Designing a minibinder against a Marinitoga DUF5680 protein

The target is a DUF5680 domain-containing protein from an unclassified Marinitoga, and the sequence used may be one domain of it.

Target sequence: MNELTNLKKFIFNAKQHTYASSKDGDEIINDDRSYEFKYQDKEFLYRDRYFGIDPFTGQEVVYYKNSPVWCMNYYGYTLENSKFRNEIFIFLKTALIQLNENYPFRGINNLRIGKFQYINKYKGDLLRFSGHEVIYYEKRIVYYLDYFGGEIKDQ

Starting binder, a helical protein of 87 residues: DDEEDELEMLKLIIEYLMEQVAEAIKESGGDSEKLKQMAKFLENLAEFVEDQAKSGKNSKGLKILAKILNILIKMLKAYAKKIDDDD

Predicted structure:
């Protein structure tokens, strides 16, 4: 109970930091060409390593006392054409401001601004989950991201 | 046209963000952590917007959005600091 609650809180705080990382805070790992963000609080370490811009893929891993205990994998892309890509990502970032602390993988937000709508749906819980987020322009899908993950047992 | 649609979208996003900042300040209740978290999100958004403004055809609207984001960030940080200093 308390360990799960501590894990939830840590993931939520880490995602706040990762979504807010400055251009000075992230390092490119040249041998695999990824961007990476790390956040540590006491015995927990969060690592988000990702590739690409559109499409993009990445993996979040949480370590407790240096052992991996949780992950989330994701793959996302825009649809239609690149003319909307800036607006789609601006809207996505706007929607992610309201992360759900009870389900810290992407949240369950539904946000409509003008002709754009963000919807996030998932199955399962923190320890084993899968879901997706979608952005609609009017009634067409213009952005899609799959995610899935859960607990890891290193032994 | 496409440029007018893009400017309208950015305007609506600005209005939404201004509402979210105002609500966060109103509901902070002596806890600066939510304000600091929102400021960090807006910083990430502003960085993305500034980078797109340098390379994009429609950079004027993006530059305006970036300026407003930086004002909102300053407001959030100032209020969070006032809360922390009062504690």

The site includes two helical stretches of the target, around Gln16 and Thr94, along with nearby loops and the strand residues Leu111, Ile113 and Phe116. All structures and binding effects here are model predictions, so experiments might show something different. Each design is made from the best one so far, the incumbent, and compared with it. Replacements are always in the binder.

What does Glu47Gln do in the second helix, where the glutamate only grazes target Ser22?

Prediction: The replacement is neutral, and the starting design remains the incumbent. Gln47 rests against Ser22, but trading the charge for an amide seems to matter little here.

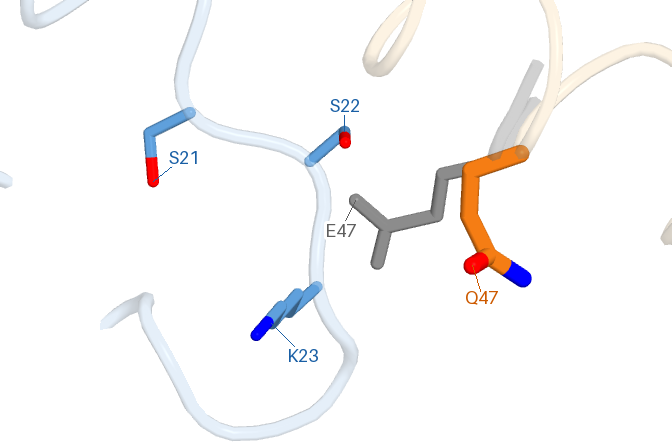
Glu47Gln near target Ser21, Ser22 and Lys23, with the old side chain gray, the new one orange and target residues blue. The close-ups each come from a single predicted structure, whose polar contacts are dashed; the text follows the consensus of the predictions, so the two can differ.

Gln37, also in the second helix, lies against target Gln16. How does Gln37Val fare?

Prediction: Computed binding goes up, and this design becomes the incumbent. Val37 touches target Gln16, His17 and Ile97, so a compact nonpolar side chain probably suits this partly hydrophobic spot. The binder also shifts: its Glu33 gains a hydrogen bond to target His17, while its Gln20 loses one to target Gln98.

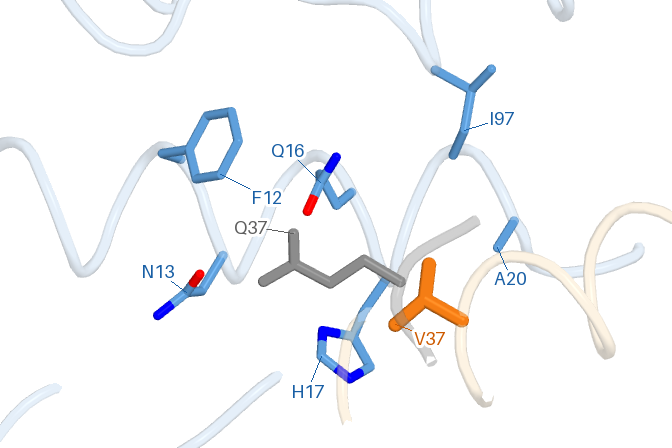
Gln37Val with target Phe12, Asn13, Gln16, His17, Ala20 and Ile97.

In the first helix, Tyr16 sits against target Thr94, Gln98, Leu111 and Ile113. What follows from Tyr16Trp?

Prediction: It is expected to hurt badly. Tryptophan keeps the contacts with Thr94, Leu111 and Ile113 but loses Gln98, and the binder moves. The larger ring system may fit poorly where tyrosine lay.

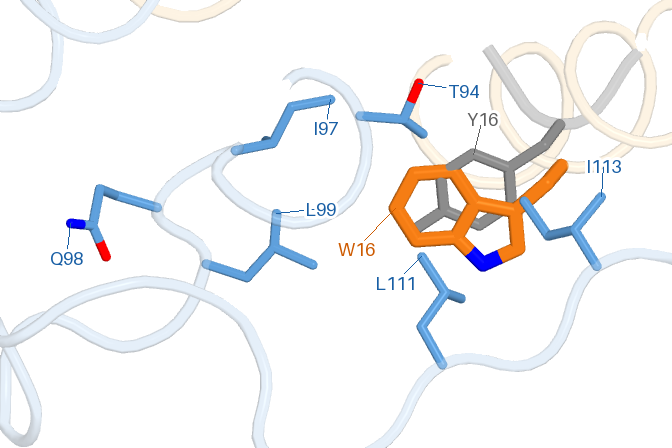
Tyr16Trp with target Thr94, Ile97, Gln98, Leu99, Leu111 and Ile113.

What about Tyr16Trp + Leu17Ile, which changes the same tyrosine and a neighbor that brushes target Thr94?

Prediction: The pair is strongly deleterious, and the binder has no reliable placement on the target. Tryptophan alone already does poorly, and isoleucine evidently fails to rescue it.

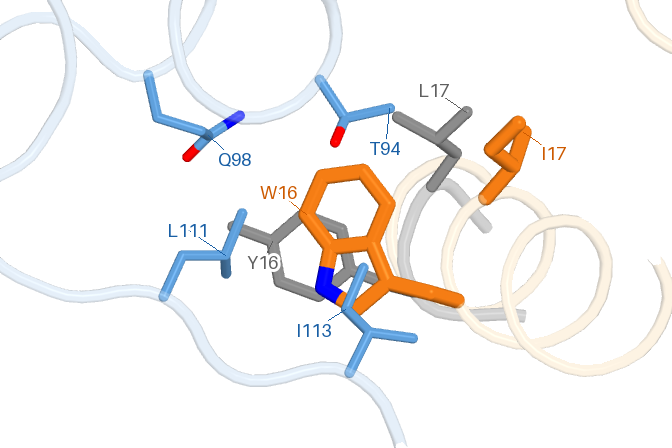
Tyr16Trp + Leu17Ile with target Thr94, Gln98, Leu111 and Ile113.

Leu45, in the second helix, makes only slight contact with target Ile90. What is the effect of Leu45Arg?

Prediction: Computed binding drops sharply, leaving no trustworthy bound arrangement. So slight a contact hardly explains this. Arginine may bring charge into a nonpolar space or disturb the binder's own core.

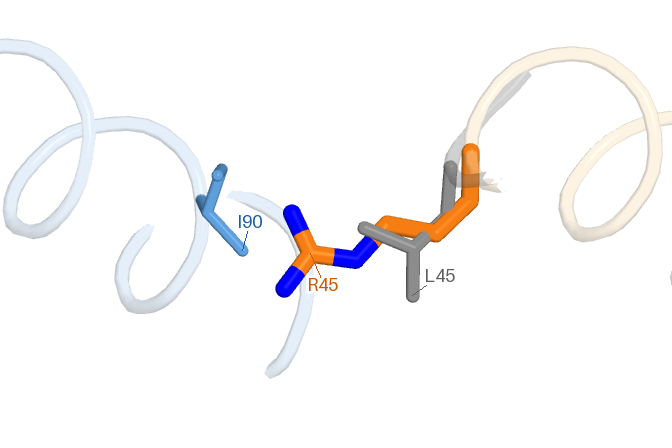
Leu45Arg near target Ile90, with the variant overlaid on the incumbent's pose.

Ile13 nestles against target Phe91 and Ile113, and Glu33 touches and hydrogen-bonds to target His17. How does Ile13Gln + Glu33Thr compare?

Prediction: This design is expected to hurt severely, and its position on the target is uncertain. A polar amide on a hydrophobic patch is a plausible cause, as is removing the partner of His17, but the two cannot be separated.

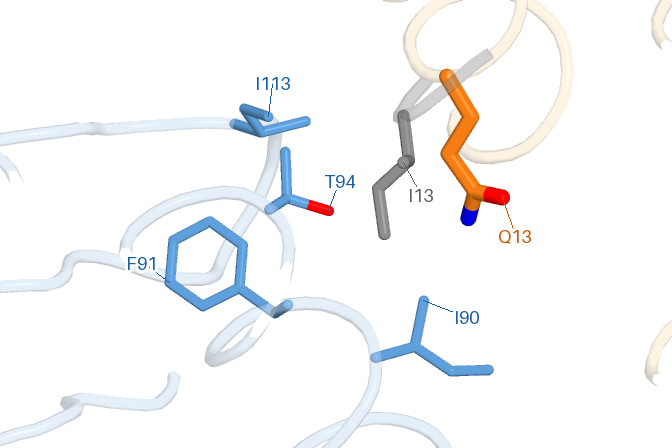
Ile13Gln with target Ile90, Phe91, Thr94 and Ile113, the variant overlaid on the incumbent's pose.

Glu6 lies against target Glu87, close to its matching negative charge, while Gln52 has no lasting target contact in the incumbent. What does Glu6Gln + Gln52Val bring?

Prediction: The pair is beneficial and is carried forward with Val37. Gln6 hydrogen-bonds to Glu87, and Val52 stays clear of the target. Binder Asp5 gains a salt bridge to target Lys115 and a hydrogen bond to Tyr137, and binder Glu23 meets target Leu99, though a few other contacts lapse. Relief of charge repulsion is a likely contributor, but neither replacement is tested alone.

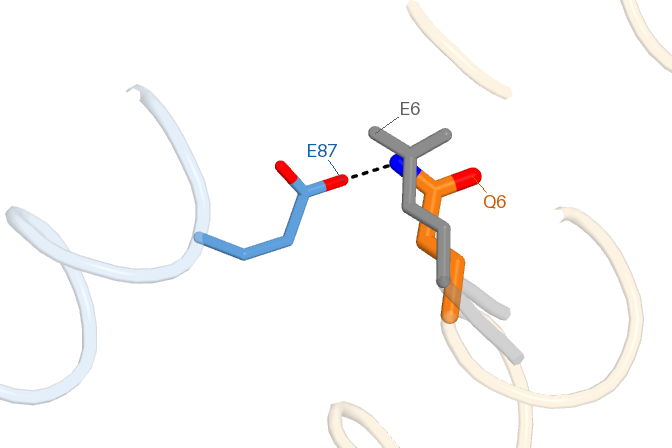
Glu6Gln beside target Glu87.

What happens with Glu27Asp + Glu33Ile, given that Glu27 makes no consistent target contact and Glu33 hydrogen-bonds to target His17?

Prediction: Computed binding goes down. Asp27 remains out of contact, Ile33 only skims target Asn13 and His17, and binder Asp5 loses its bond to target Tyr137. Isoleucine's side chain cannot hydrogen-bond, which may matter, although Asp27 could also weaken its helix.

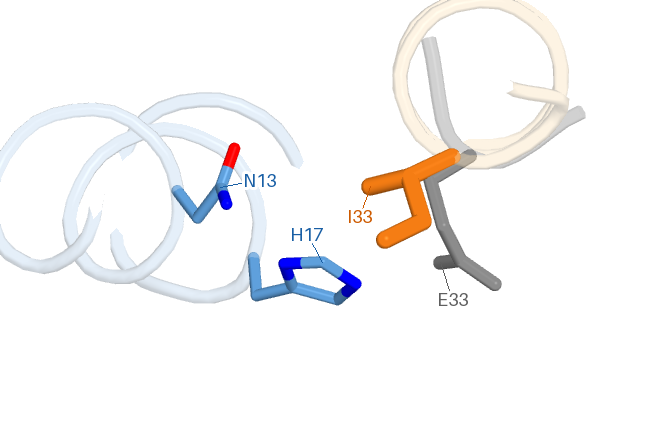
Glu33Ile with target Asn13 and His17.

Asn70, in the third helix, has no steady contact with the target. What does Asn70Lys do?

Prediction: The effect is neutral, and the incumbent stays. Lysine makes no lasting contact either, which probably explains the indifference.

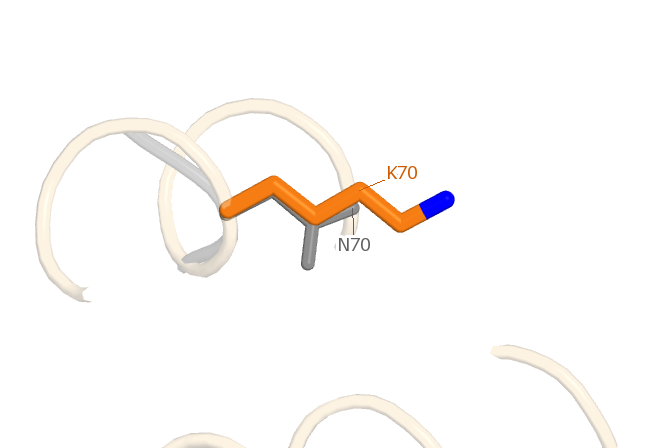
Asn70Lys, with no target residue near enough to draw.

Phe48 rests on target Asn86 and Ile90, and Glu33 bonds to target His17. How does Glu33Ile + Phe48His turn out?

Prediction: The combination is deleterious. Ile33 again just grazes Asn13 and His17, while His48 keeps Ile90 but loses Asn86. The smaller, more polar ring may cover this surface less well, but the loss could also come from position 33.

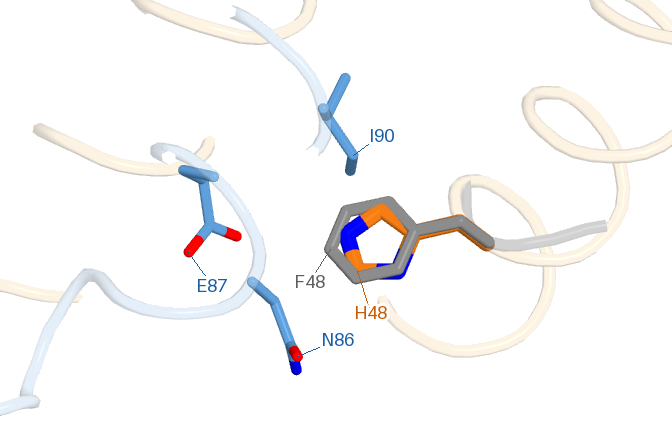
Phe48His with target Asn86, Glu87 and Ile90.

Lys40 lies along target Ser21 and forms a salt bridge with Asp26. What comes of Lys40Leu?

Prediction: Computed binding falls steeply. Leu40 scarcely reaches Ser21, the salt bridge is gone, and binder Asp5 no longer bonds to target Tyr137. This polar loop appears to need the reach and positive charge of lysine.

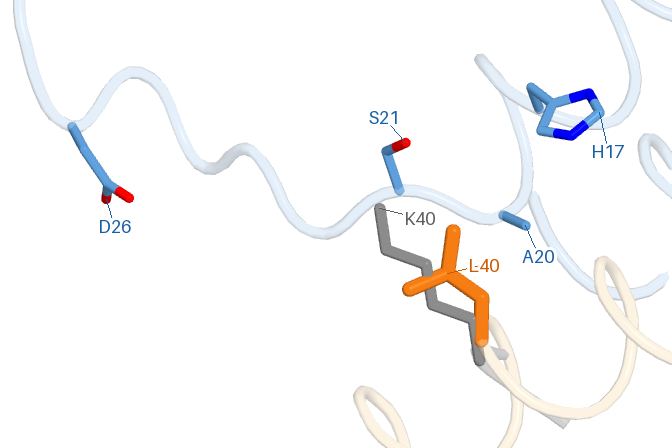
Lys40Leu with target His17, Ala20, Ser21 and Asp26.

Lys34 leans on target Leu99 and hydrogen-bonds to its backbone, while Met38 lightly touches Ile97 and Leu99. What is the result of Lys34Pro + Met38Leu?

Prediction: The pair is expected to hurt. Pro34 has no stable target contact, and Leu38 only brushes Ile97. The binder shifts, gaining some contacts but losing those of its Glu33 and Val37 with target His17. Proline cannot supply lysine's hydrogen bond and may distort the helix, though its share of the effect is unknown.

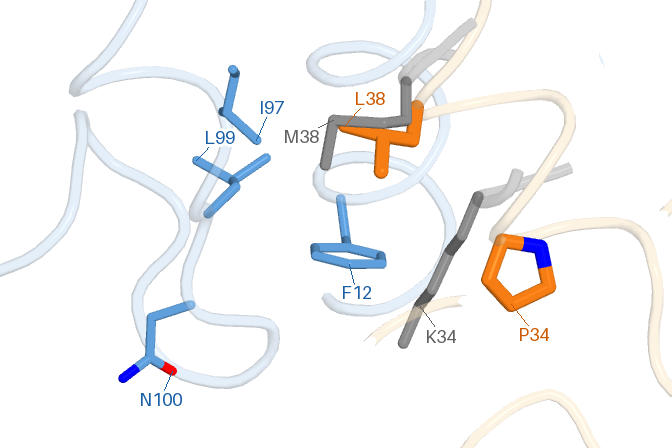
Lys34Pro + Met38Leu with target Phe12, Ile97, Leu99 and Asn100.

Glu33 bonds to target His17, and Val37 packs against Gln16 and His17. How does Glu33Gln + Val37Thr perform?

Prediction: Computed binding declines. Gln33 holds no steady contact and Thr37 keeps only Gln16, so both let go of His17. Removing the charge at 33 or adding polarity at 37 could be responsible.

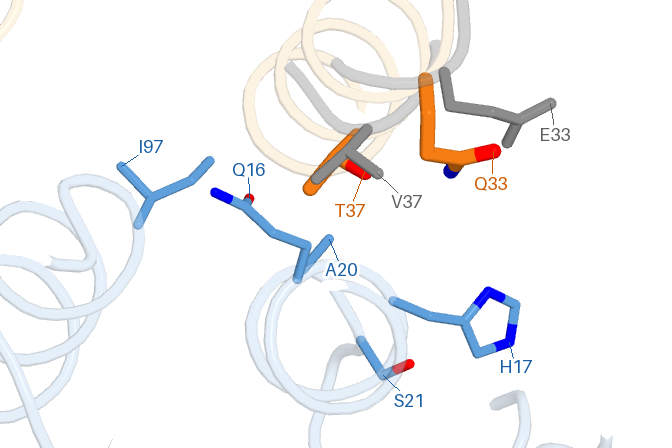
Glu33Gln + Val37Thr with target Gln16, His17, Ala20, Ser21 and Ile97.

Met9, in the first helix, contacts target Glu87 and Phe116. What does Met9Glu change?

Prediction: It is neutral, so the incumbent is kept. Glu9 lies against target Gly114, Lys115 and Phe116 and hydrogen-bonds to the Lys115 backbone. These contacts may offset the loss of Glu87 and of the bond from binder Asp5 to target Tyr137.

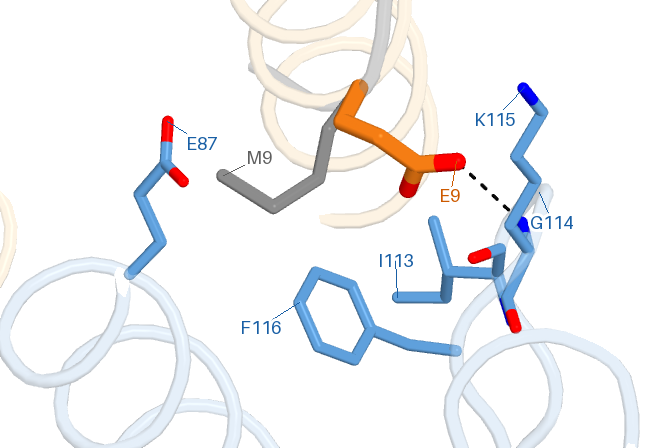
Met9Glu with target Glu87, Ile113, Gly114, Lys115 and Phe116.

Phe41, in the second helix, sits on target Lys93, Thr94 and Ile97. How does Phe41His fare?

Prediction: The replacement is deleterious. His41 touches target Tyr19 and Ile97 instead, and binder Glu23, Lys34 and Val37 each lose a contact. A larger, nonpolar ring probably seats this helix better.

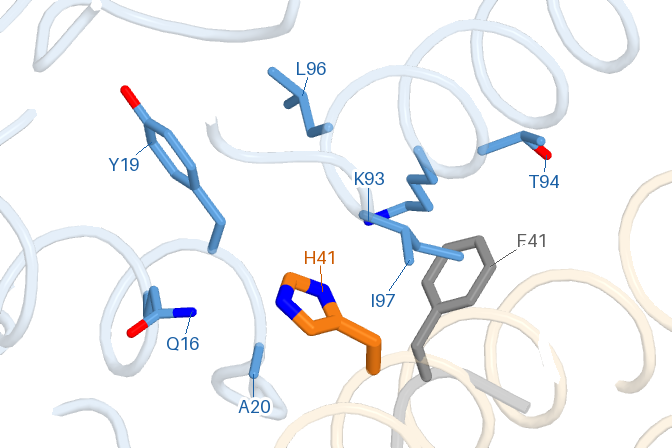
Phe41His with target Gln16, Tyr19, Ala20, Lys93, Thr94, Leu96 and Ile97.

The best design overall is Glu6Gln + Gln37Val + Gln52Val. It is predicted to bind far better than the starting design, with a confidently modelled interface.

Final sequence: DDEEDQLEMLKLIIEYLMEQVAEAIKESGGDSEKLKVMAKFLENLAEFVEDVAKSGKNSKGLKILAKILNILIKMLKAYAKKIDDDD

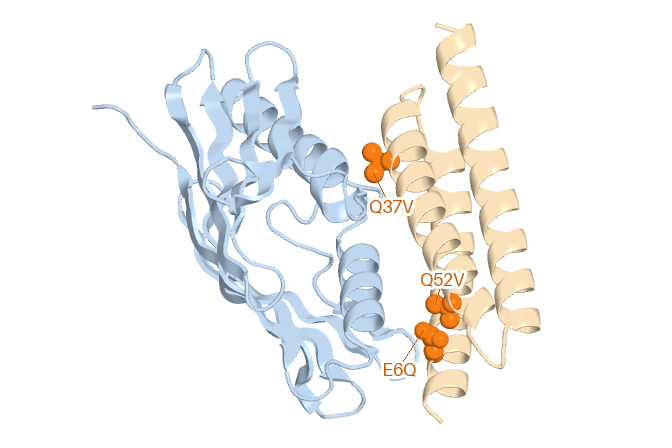
The final complex, with the target pale blue, the binder pale orange and side chains that differ from the start as orange spheres.

For this target, the predictions favor nonpolar packing from the binder's first two helices: Tyr16 on target Thr94, Leu111 and Ile113, a compact Val37 by Gln16 and His17, Phe41 on Lys93, Thr94 and Ile97, and Leu45 kept nonpolar. They also support Ile13 on target Phe91 and Ile113 and Phe48 on Ile90, though these are changed only in pairs.

Around that packing, they favor matched polar groups, most clearly a positive Lys40 facing target Asp26. Paired replacements suggest a neutral Gln6 beside target Glu87, an acidic Glu33 for His17 and Lys34 for the Leu99 backbone. Binder positions 9, 47 and 70 tolerate the replacements tried. The predictions argue against tryptophan at 16, histidine at 41, arginine at 45 and giving up the salt bridge at 40.